# Side-chain changes in a minibinder designed against a DUF3347 protein

## The starting design

The target is a DUF3347 domain-containing protein from Bacteroidota, and the sequence used may represent only one domain of it.

Target sequence: MKKTMIMLCLALVSWGATAQHDHAAHGAQASSEKMEPMFKDKALGSSYTHYIHLKNALVASDFQQAKSASESLVKALHNVKGSDKVHIEAAKVAQAGSLENQRKAFTALSNEMAALVKSGKLTKGKIYLDYCPMAFNNQGAYWLSETEEIRNPYLGESMLKCGEVKEAYIKGLGTLEKKEPMPMPSGGGHNH

Starting design: SEEEDQELLDYIFDSIRNPKYRKEALRMLRRLLKELESQKDKSEKIKNMIKQAKWGLNYFEKRQ

Here is the predicted structure of the unmutated complex.
Amino acid sequence: MKKTMIMLCLALVSWGATAQHDHAAHGAQASSEKMEPMFKDKALGSSYTHYIHLKNALVASDFQQAKSASESLVKALHNVKGSDKVHIEAAKVAQAGSLENQRKAFTALSNEMAALVKSGKLTKGKIYLDYCPMAFNNQGAYWLSETEEIRNPYLGESMLKCGEVKEAYIKGLGTLEKKEPMPMPSGGGHNH
Amino acid sequence: SEEEDQELLDYIFDSIRNPKYRKEALRMLRRLLKELESQKDKSEKIKNMIKQAKWGLNYFEKRQ
């Protein structure tokens, strides 16, 4: 078997624990790239933030956090003009009785949130529209995310990276930085 | 281990999205898929990784 090639690559990938080793440095360097997107309607920005909390709970397979986030999203959408369709779909997620049913309802919510975000006139920030073709027996499903990193909310941990960025809505600072030059381990190349 | 295989798969997919590394990442993905398919008595996690690897090969080979 070719385990030796994989073992060399795996040894170099042991960086998974580089978790920020955040000791208190302002708490969370994590927020610097996640500046809240700004819209002409500020209530839309707040609603988008709750949507992202919901998406992240589904990424983590966390039914209770997804329920809490979807309930908050429903409340926030009351302040957003033109949000009736998104509001209906968010309520379906909030009322779902299982993680599986939350994920099923999340796809329609994501489609409507994407439409709302596009019509909401983003004035500053970054929003990505992502897609996984394998979701729901290859029907495919969309979601919105705060970064280009793919973290799939539909398929769980074993398929966390399934998907691609389909669209990006960016206003303000340009995107000239070379995103994702992954450091490639040089040691993995001496296989036979 | 399955955990190490999953970490490698995730790394490959992060790399494949950068066109600069796509050719090399595709090569790594083919090798990983072959290793996963050769395993006896595959767990559900291994079966899912195989499905994702096959999808990734098909999808990204068309985008070279």

The binder is a 64-residue miniprotein with three helices. At the outset, it has no position on the target that can be modelled with confidence. All structures and binding effects described here, however believable, are computed rather than measured. Each mutant is built on the current lead, initially the starting design, and compared with it. Mutations always refer to binder residues.

## Side chains along the binder's helices

Glu3→Arg/Lys51→Ala leaves predicted affinity about the same. It reverses a charge on helix 1 and removes a long, positive side chain from helix 3. Neither design docks reliably, so there are no contacts to compare, and the starting design stays in place.

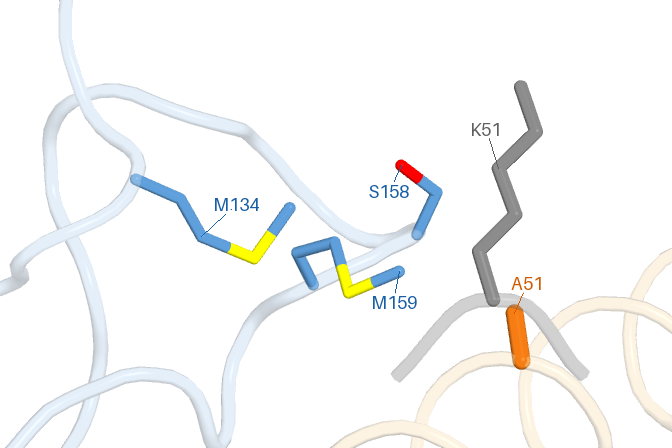
Lys51→Ala near target Met134, Ser158 and Met159, with the old side chain in gray, the new one in orange and target residues in blue. These views use one predicted model apiece and draw its polar contacts as dashes; the text goes by what most predictions agree on, which may be fewer bonds.

With Phe13→Trp, predicted affinity falls. The larger aromatic ring on helix 1 does not give the binder a defined position, and the cause of the decline cannot be read from the model.

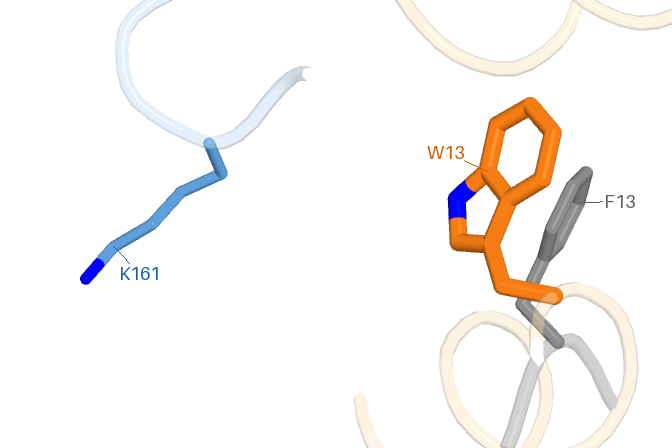
Phe13→Trp beside target Lys161.

Lys23→Arg/Gln52→Glu scores below the starting design. The helix 2 mutation keeps a positive charge, while the helix 3 mutation turns a neutral amide into an acid. Placement remains uncertain, and the two effects cannot be separated.

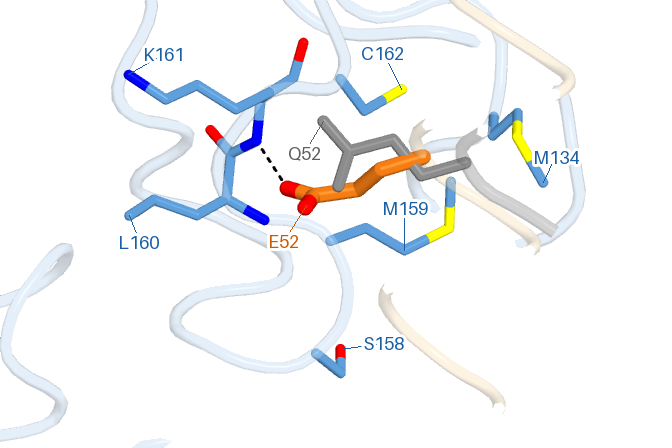
Gln52→Glu with target Met134 and the stretch from Ser158 to Cys162.

Asn48→Asp/Tyr59→Phe is predicted to destabilize the complex. Helix 3 gains a negative charge and loses a hydroxyl group, but there is still no dependable interface against which to interpret either change.

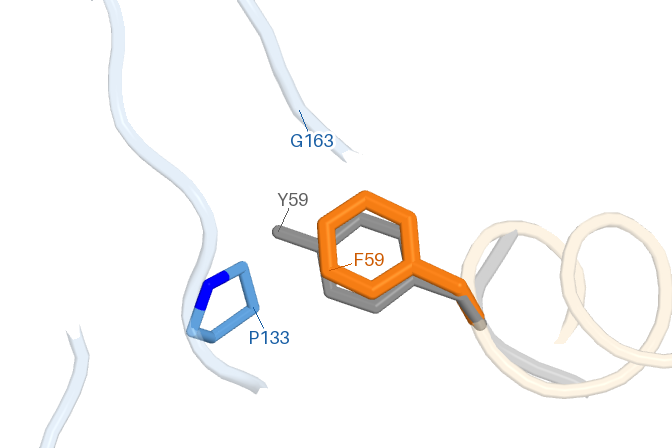
Tyr59→Phe near target Pro133 and Gly163.

For Phe13→Met/Asn48→Asp, predicted affinity rises, and this mutant becomes the current lead. The binder now has a well-defined position. Its Met13 lies against target Lys161, while its Asp48 forms a hydrogen bond with target Ser158 and rests against both Ser158 and Met159.

A flexible methionine may fit along the lysine's hydrocarbon stem more easily than a phenylalanine or tryptophan ring, and aspartate is a good hydrogen-bond acceptor. Neither mutation is tested alone, however, and Asn48→Asp also appears in the preceding, weaker-scoring mutant, so the gain belongs to the pair.

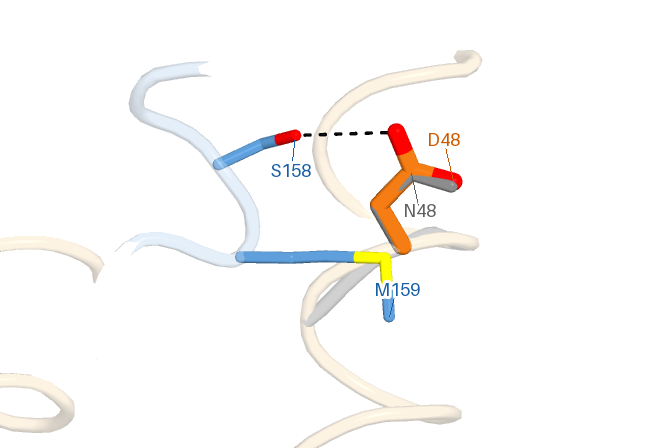
Asn48→Asp beside target Ser158 and Met159.

## The target loop from Glu157 to Cys162

Asp10→Asn/Gln52→Glu scores far below the current lead, and the binder's placement becomes uncertain again. In the lead, binder Asp10 touches target Lys161. Binder Gln52 nestles against target Met159 and Lys161 and forms hydrogen bonds with the backbone of Leu160, Lys161 and Cys162. A glutamine amide can both donate and accept hydrogen bonds, whereas charged glutamate can only accept them, which could disrupt this arrangement.

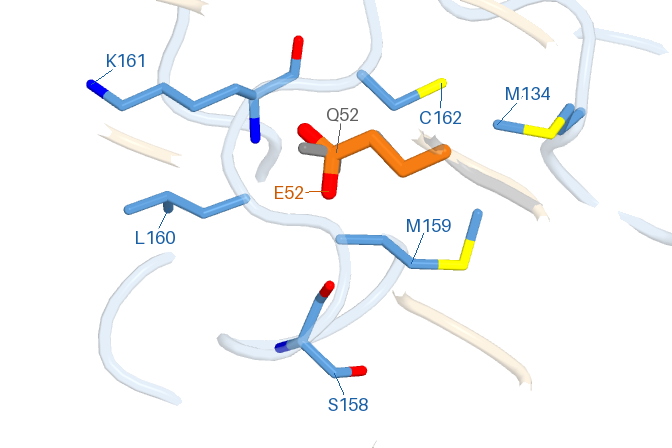
Gln52→Glu shown against target residues Ser158 to Cys162 and Met134.

Lys45→Phe/Gln52→Glu makes predicted affinity fall steeply, again leaving no reliable docked position. It removes the binder lysine that forms a salt bridge with target Glu157, along with the glutamine that grips the loop backbone. Either could matter, although Gln52→Glu is the feature shared with the previous mutant.

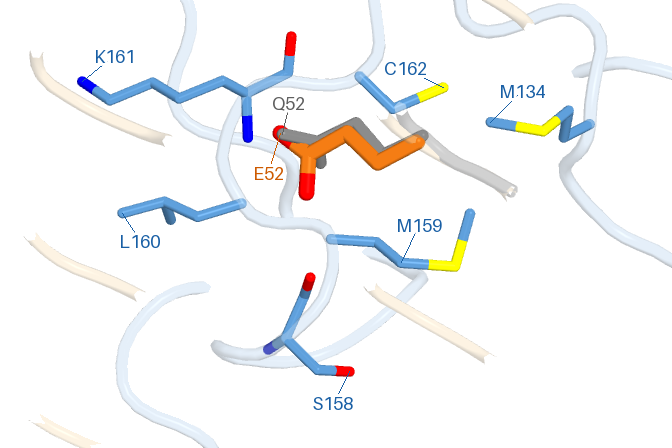
Gln52→Glu alongside target Met134, Ser158, Met159, Leu160, Lys161 and Cys162.

Asp10→Asn/Lys45→Phe is predicted to stabilize the complex greatly and takes over as the current lead. Binder Asn10 keeps the contact with target Lys161. At position 45, the salt bridge gives way to a phenyl ring lying against target Glu157 and Ser158. The binder shifts, so that its Met49 reaches Ser158 and its Gln6 stops leaning on that residue.

Broader packing over the loop may outweigh the lost charge pair, though the individual contributions are unresolved. Because these two mutations do well together while each does badly with Gln52→Glu, the glutamate is the likely cause of the two preceding losses.

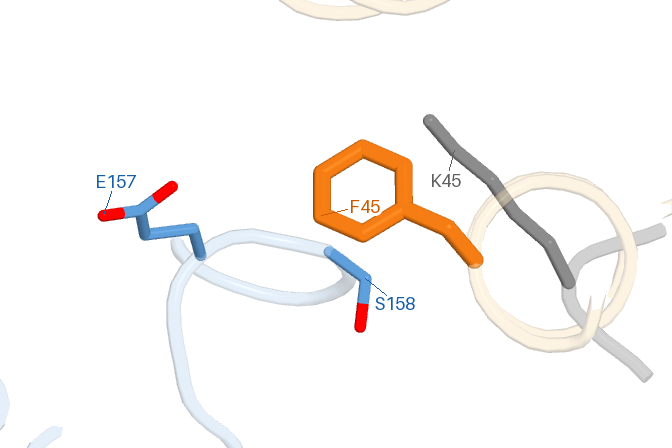
Lys45→Phe next to target Glu157 and Ser158.

Gln6→Lys/Leu32→Ile scores above the current lead and replaces it. Binder Gln6 forms a hydrogen bond with the backbone of target Glu157, whereas Lys6 makes a salt bridge with that residue. On helix 2, Leu32 touches target Met5, but Ile32 has no lasting contact, and the binder shifts.

Glu157 thus has a positive partner again, now supplied by helix 1. This is a plausible source of the gain, but the mutant does not isolate it.

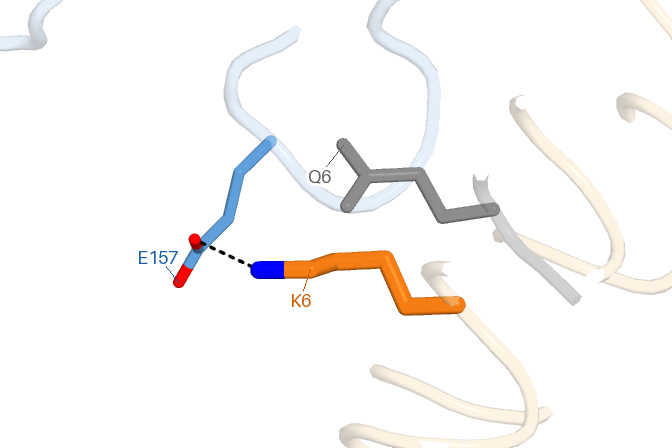
Gln6→Lys beside target Glu157.

## Glu164 and the target's N-terminal segment

With Leu8→Lys/Tyr59→Phe, predicted affinity falls, and the current lead is retained. Binder Leu8 only grazes target Met5, and the lysine makes no consistent contact as the binder moves. Phe59 still rests on target Glu164 but lacks the hydroxyl through which Tyr59 forms a hydrogen bond with it. Both mutants containing Phe59 score lower, which suggests that the hydroxyl is useful, although each carries a second mutation.

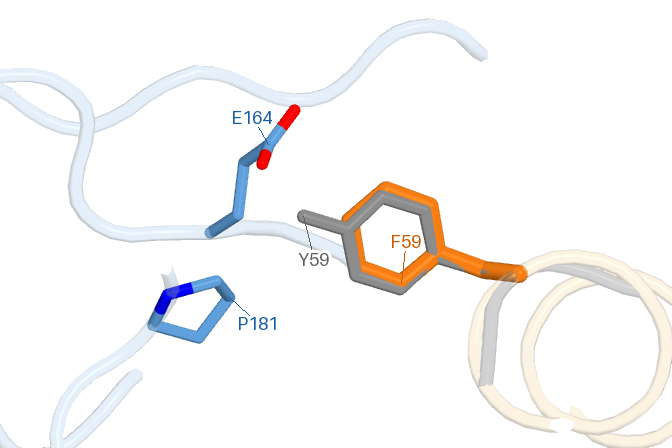
Tyr59→Phe with target Glu164 and Pro181.

Tyr11→Phe is predicted to destabilize the complex severely. Binder Tyr11 lies against target Val13, while Phe11, in a rearranged complex, meets target Trp15, Gly16, Ala19, Gln20 and His23. Binder Ser15 and Met28 also reach target Trp15, and binder Tyr21 reaches target Thr18.

These added contacts bring no predicted benefit. Only a hydroxyl has been removed, and it has no identified hydrogen bond to the target, so the contacts do not explain the size of the loss.

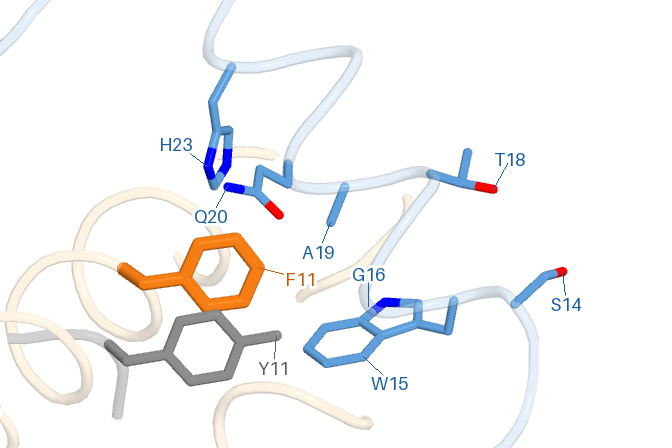
Tyr11→Phe among target residues including Trp15, Gly16, Ala19, Gln20 and His23.

Tyr11→Met/Phe45→Tyr also scores far below the current lead. Met11 gives up the contact with target Val13 and finds no stable replacement. Tyr45 only brushes target Ser158, where Phe45 sits against both Glu157 and Ser158, and binder Asp48 loses its hydrogen bond to Ser158.

The shifted binder gains contacts from Lys6 to target Ser158, Asn10 to Leu160 and Lys51 to Met159, but these apparently do not compensate. The added hydroxyl at position 45 may disturb the fit, although the previous mutant shows that replacing Tyr11 can be costly by itself.

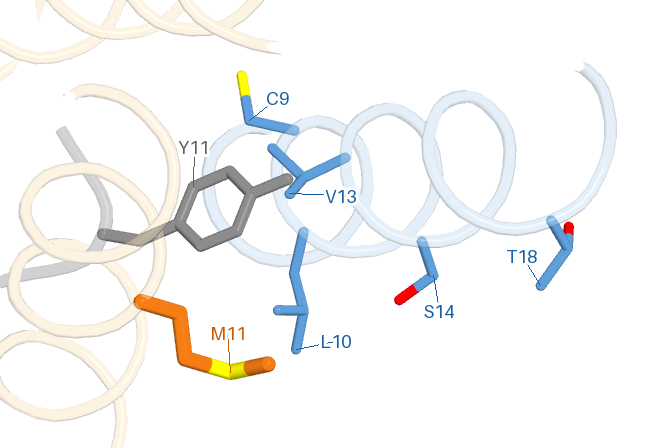
Tyr11→Met near target Cys9, Leu10, Val13, Ser14 and Thr18.

Glu35→Arg makes little difference to predicted affinity and is not carried forward. Glu35, on binder helix 2, forms a salt bridge with target Lys2. The arginine has no persistent target contact, and the binder shifts. That even a charge reversal is tolerated suggests that this salt bridge contributes little.

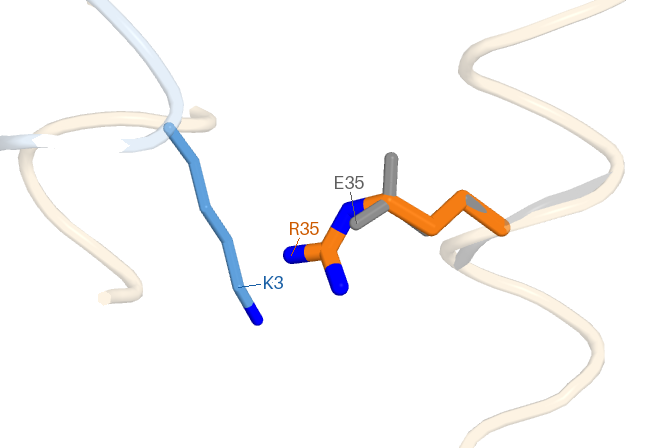
Glu35→Arg near target Lys3.

Predicted affinity falls sharply with Leu8→Phe. The light contact with target Met5 disappears, and the ring finds no steady partner. As the binder moves, its Asp5 meets target Thr4 and its Lys51 meets Met159, but its Phe45 comes away from Glu157 and Ser158. The cost may therefore arise at a distance, with a bulky residue on helix 1 favoring a position that spoils the packing of helix 3.

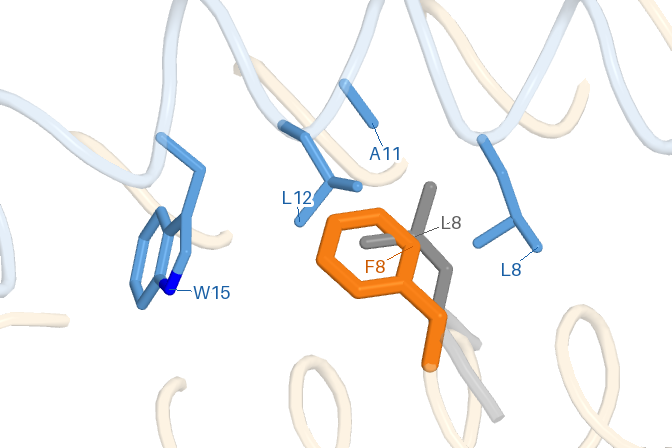
Binder Leu8→Phe with target Leu8, Ala11, Leu12 and Trp15.

Glu35→Tyr scores below the current lead. Like the arginine, the tyrosine loses the salt bridge with target Lys2, makes no lasting contact of its own and is accompanied by a shift. Since the arginine is tolerated, the missing salt bridge is not a sufficient explanation, and the contacts offer no other.

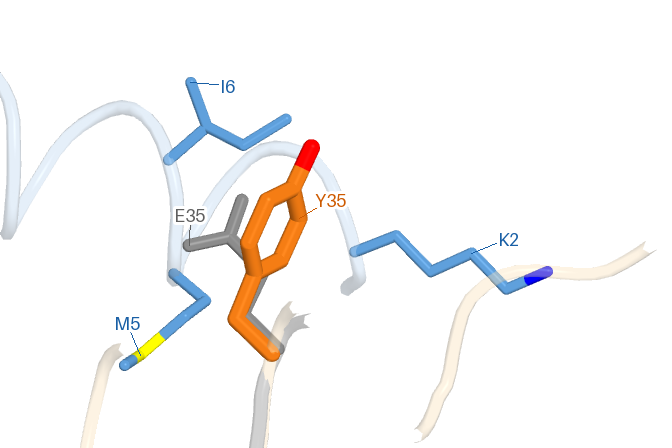
Glu35→Tyr near target Lys2, Met5 and Ile6.

## Helix 3 at the loop and helix 1 at Met5

Gln52→Trp is predicted to destabilize the complex greatly, and the binder can no longer be placed with confidence. The large indole ring cannot reproduce the glutamine's hydrogen bonds to the backbone of target Leu160, Lys161 and Cys162, and it may not fit against Met159 and Lys161. This single mutation shows directly that the model is sensitive to position 52. Together with the glutamate mutants, it suggests a need for both the size and the hydrogen-bonding pattern of glutamine.

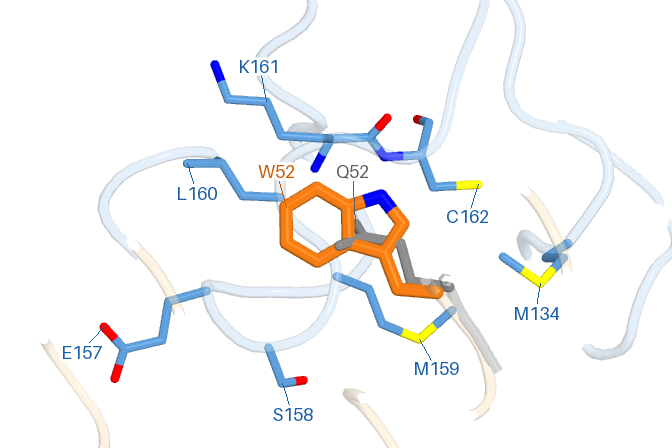
Gln52→Trp with target Met134 and the stretch from Glu157 to Cys162.

With Leu8→Glu, predicted affinity rises, and the mutant becomes the current lead. The binder shifts, and Glu8 lightly touches target Thr4 and Met5, where leucine grazes only Met5. Such faint contacts do little to explain the gain. A negative charge may suit the nearby target Lys2 and Lys3 better than leucine, phenylalanine or lysine does, but no salt bridge from Glu8 is seen.

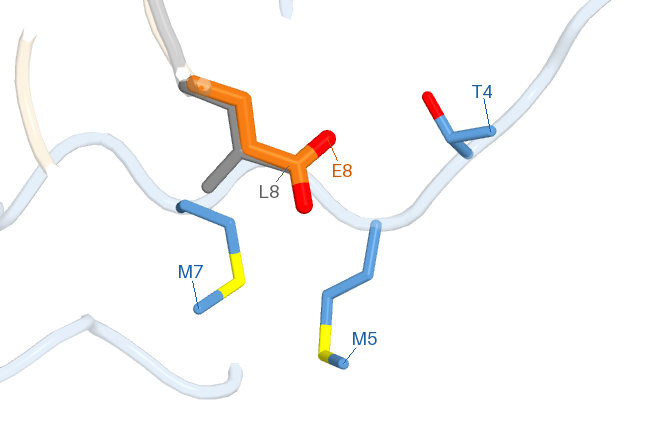
Leu8→Glu beside target Thr4, Met5 and Met7.

## The resulting interface

The best design overall carries Gln6→Lys/Leu8→Glu/Asp10→Asn/Phe13→Met/Leu32→Ile/Lys45→Phe/Asn48→Asp. It scores far above the starting design, and its interface is modelled with confidence.

Final design: SEEEDKEELNYIMDSIRNPKYRKEALRMLRRILKELESQKDKSEFIKDMIKQAKWGLNYFEKRQ

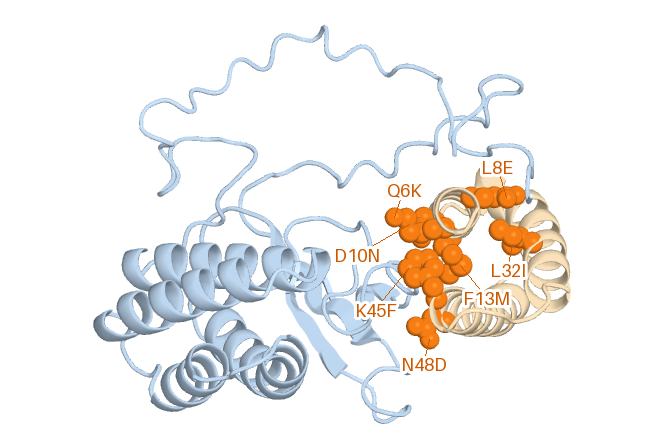
The whole final complex, with the target in pale blue, the binder in pale orange and the side chains that differ from the start as orange spheres.

## What the predictions favor at this target

The predictions favor a binder that engages the target loop from Glu157 to Gly163 with helices 1 and 3. On helix 3, the clearest requirement is a glutamine at position 52 to form hydrogen bonds with the loop backbone. Around it, the favored design has a hydrophobic ring at 45 over target Glu157 and Ser158, an acceptor at 48 for Ser158, and methionine at 49 against the same serine. Binder Trp55 covers target Pro133, Met134, Cys162 and Gly163, and the hydroxyl of binder Tyr59 bonds to target Glu164.

On helix 1, a positive side chain at position 6 pairs with target Glu157. Binder Asn10 and Met13 lie against target Lys161, and binder Asp14 forms a salt bridge with it. Binder Arg17 rests on target Ile150 and bonds to the backbone of Lys161 and Gly163. At the edges, binder Asp5 pairs with target Lys2 and binder Ser15 touches target Met182. Positions 5, 14, 15, 17, 49 and 55 are never varied, so their roles rest on the modelled structure alone. Binder Glu3 and Asp14 remain close to like charges on target Glu157 and Glu149, respectively, at an unknown cost.

The predictions also favor glutamate at position 8 and tyrosine at 11, for reasons the contacts leave unclear. They argue against glutamate or tryptophan at 52, phenylalanine at 8 or 11, and tyrosine at 35. Tryptophan at 13, tested only before the binder has a defined position, is also disfavored, as, less certainly, are tyrosine at 45 and phenylalanine at 59. Preserving the fit to the loop appears more valuable than collecting extra contacts along the target's N-terminal segment.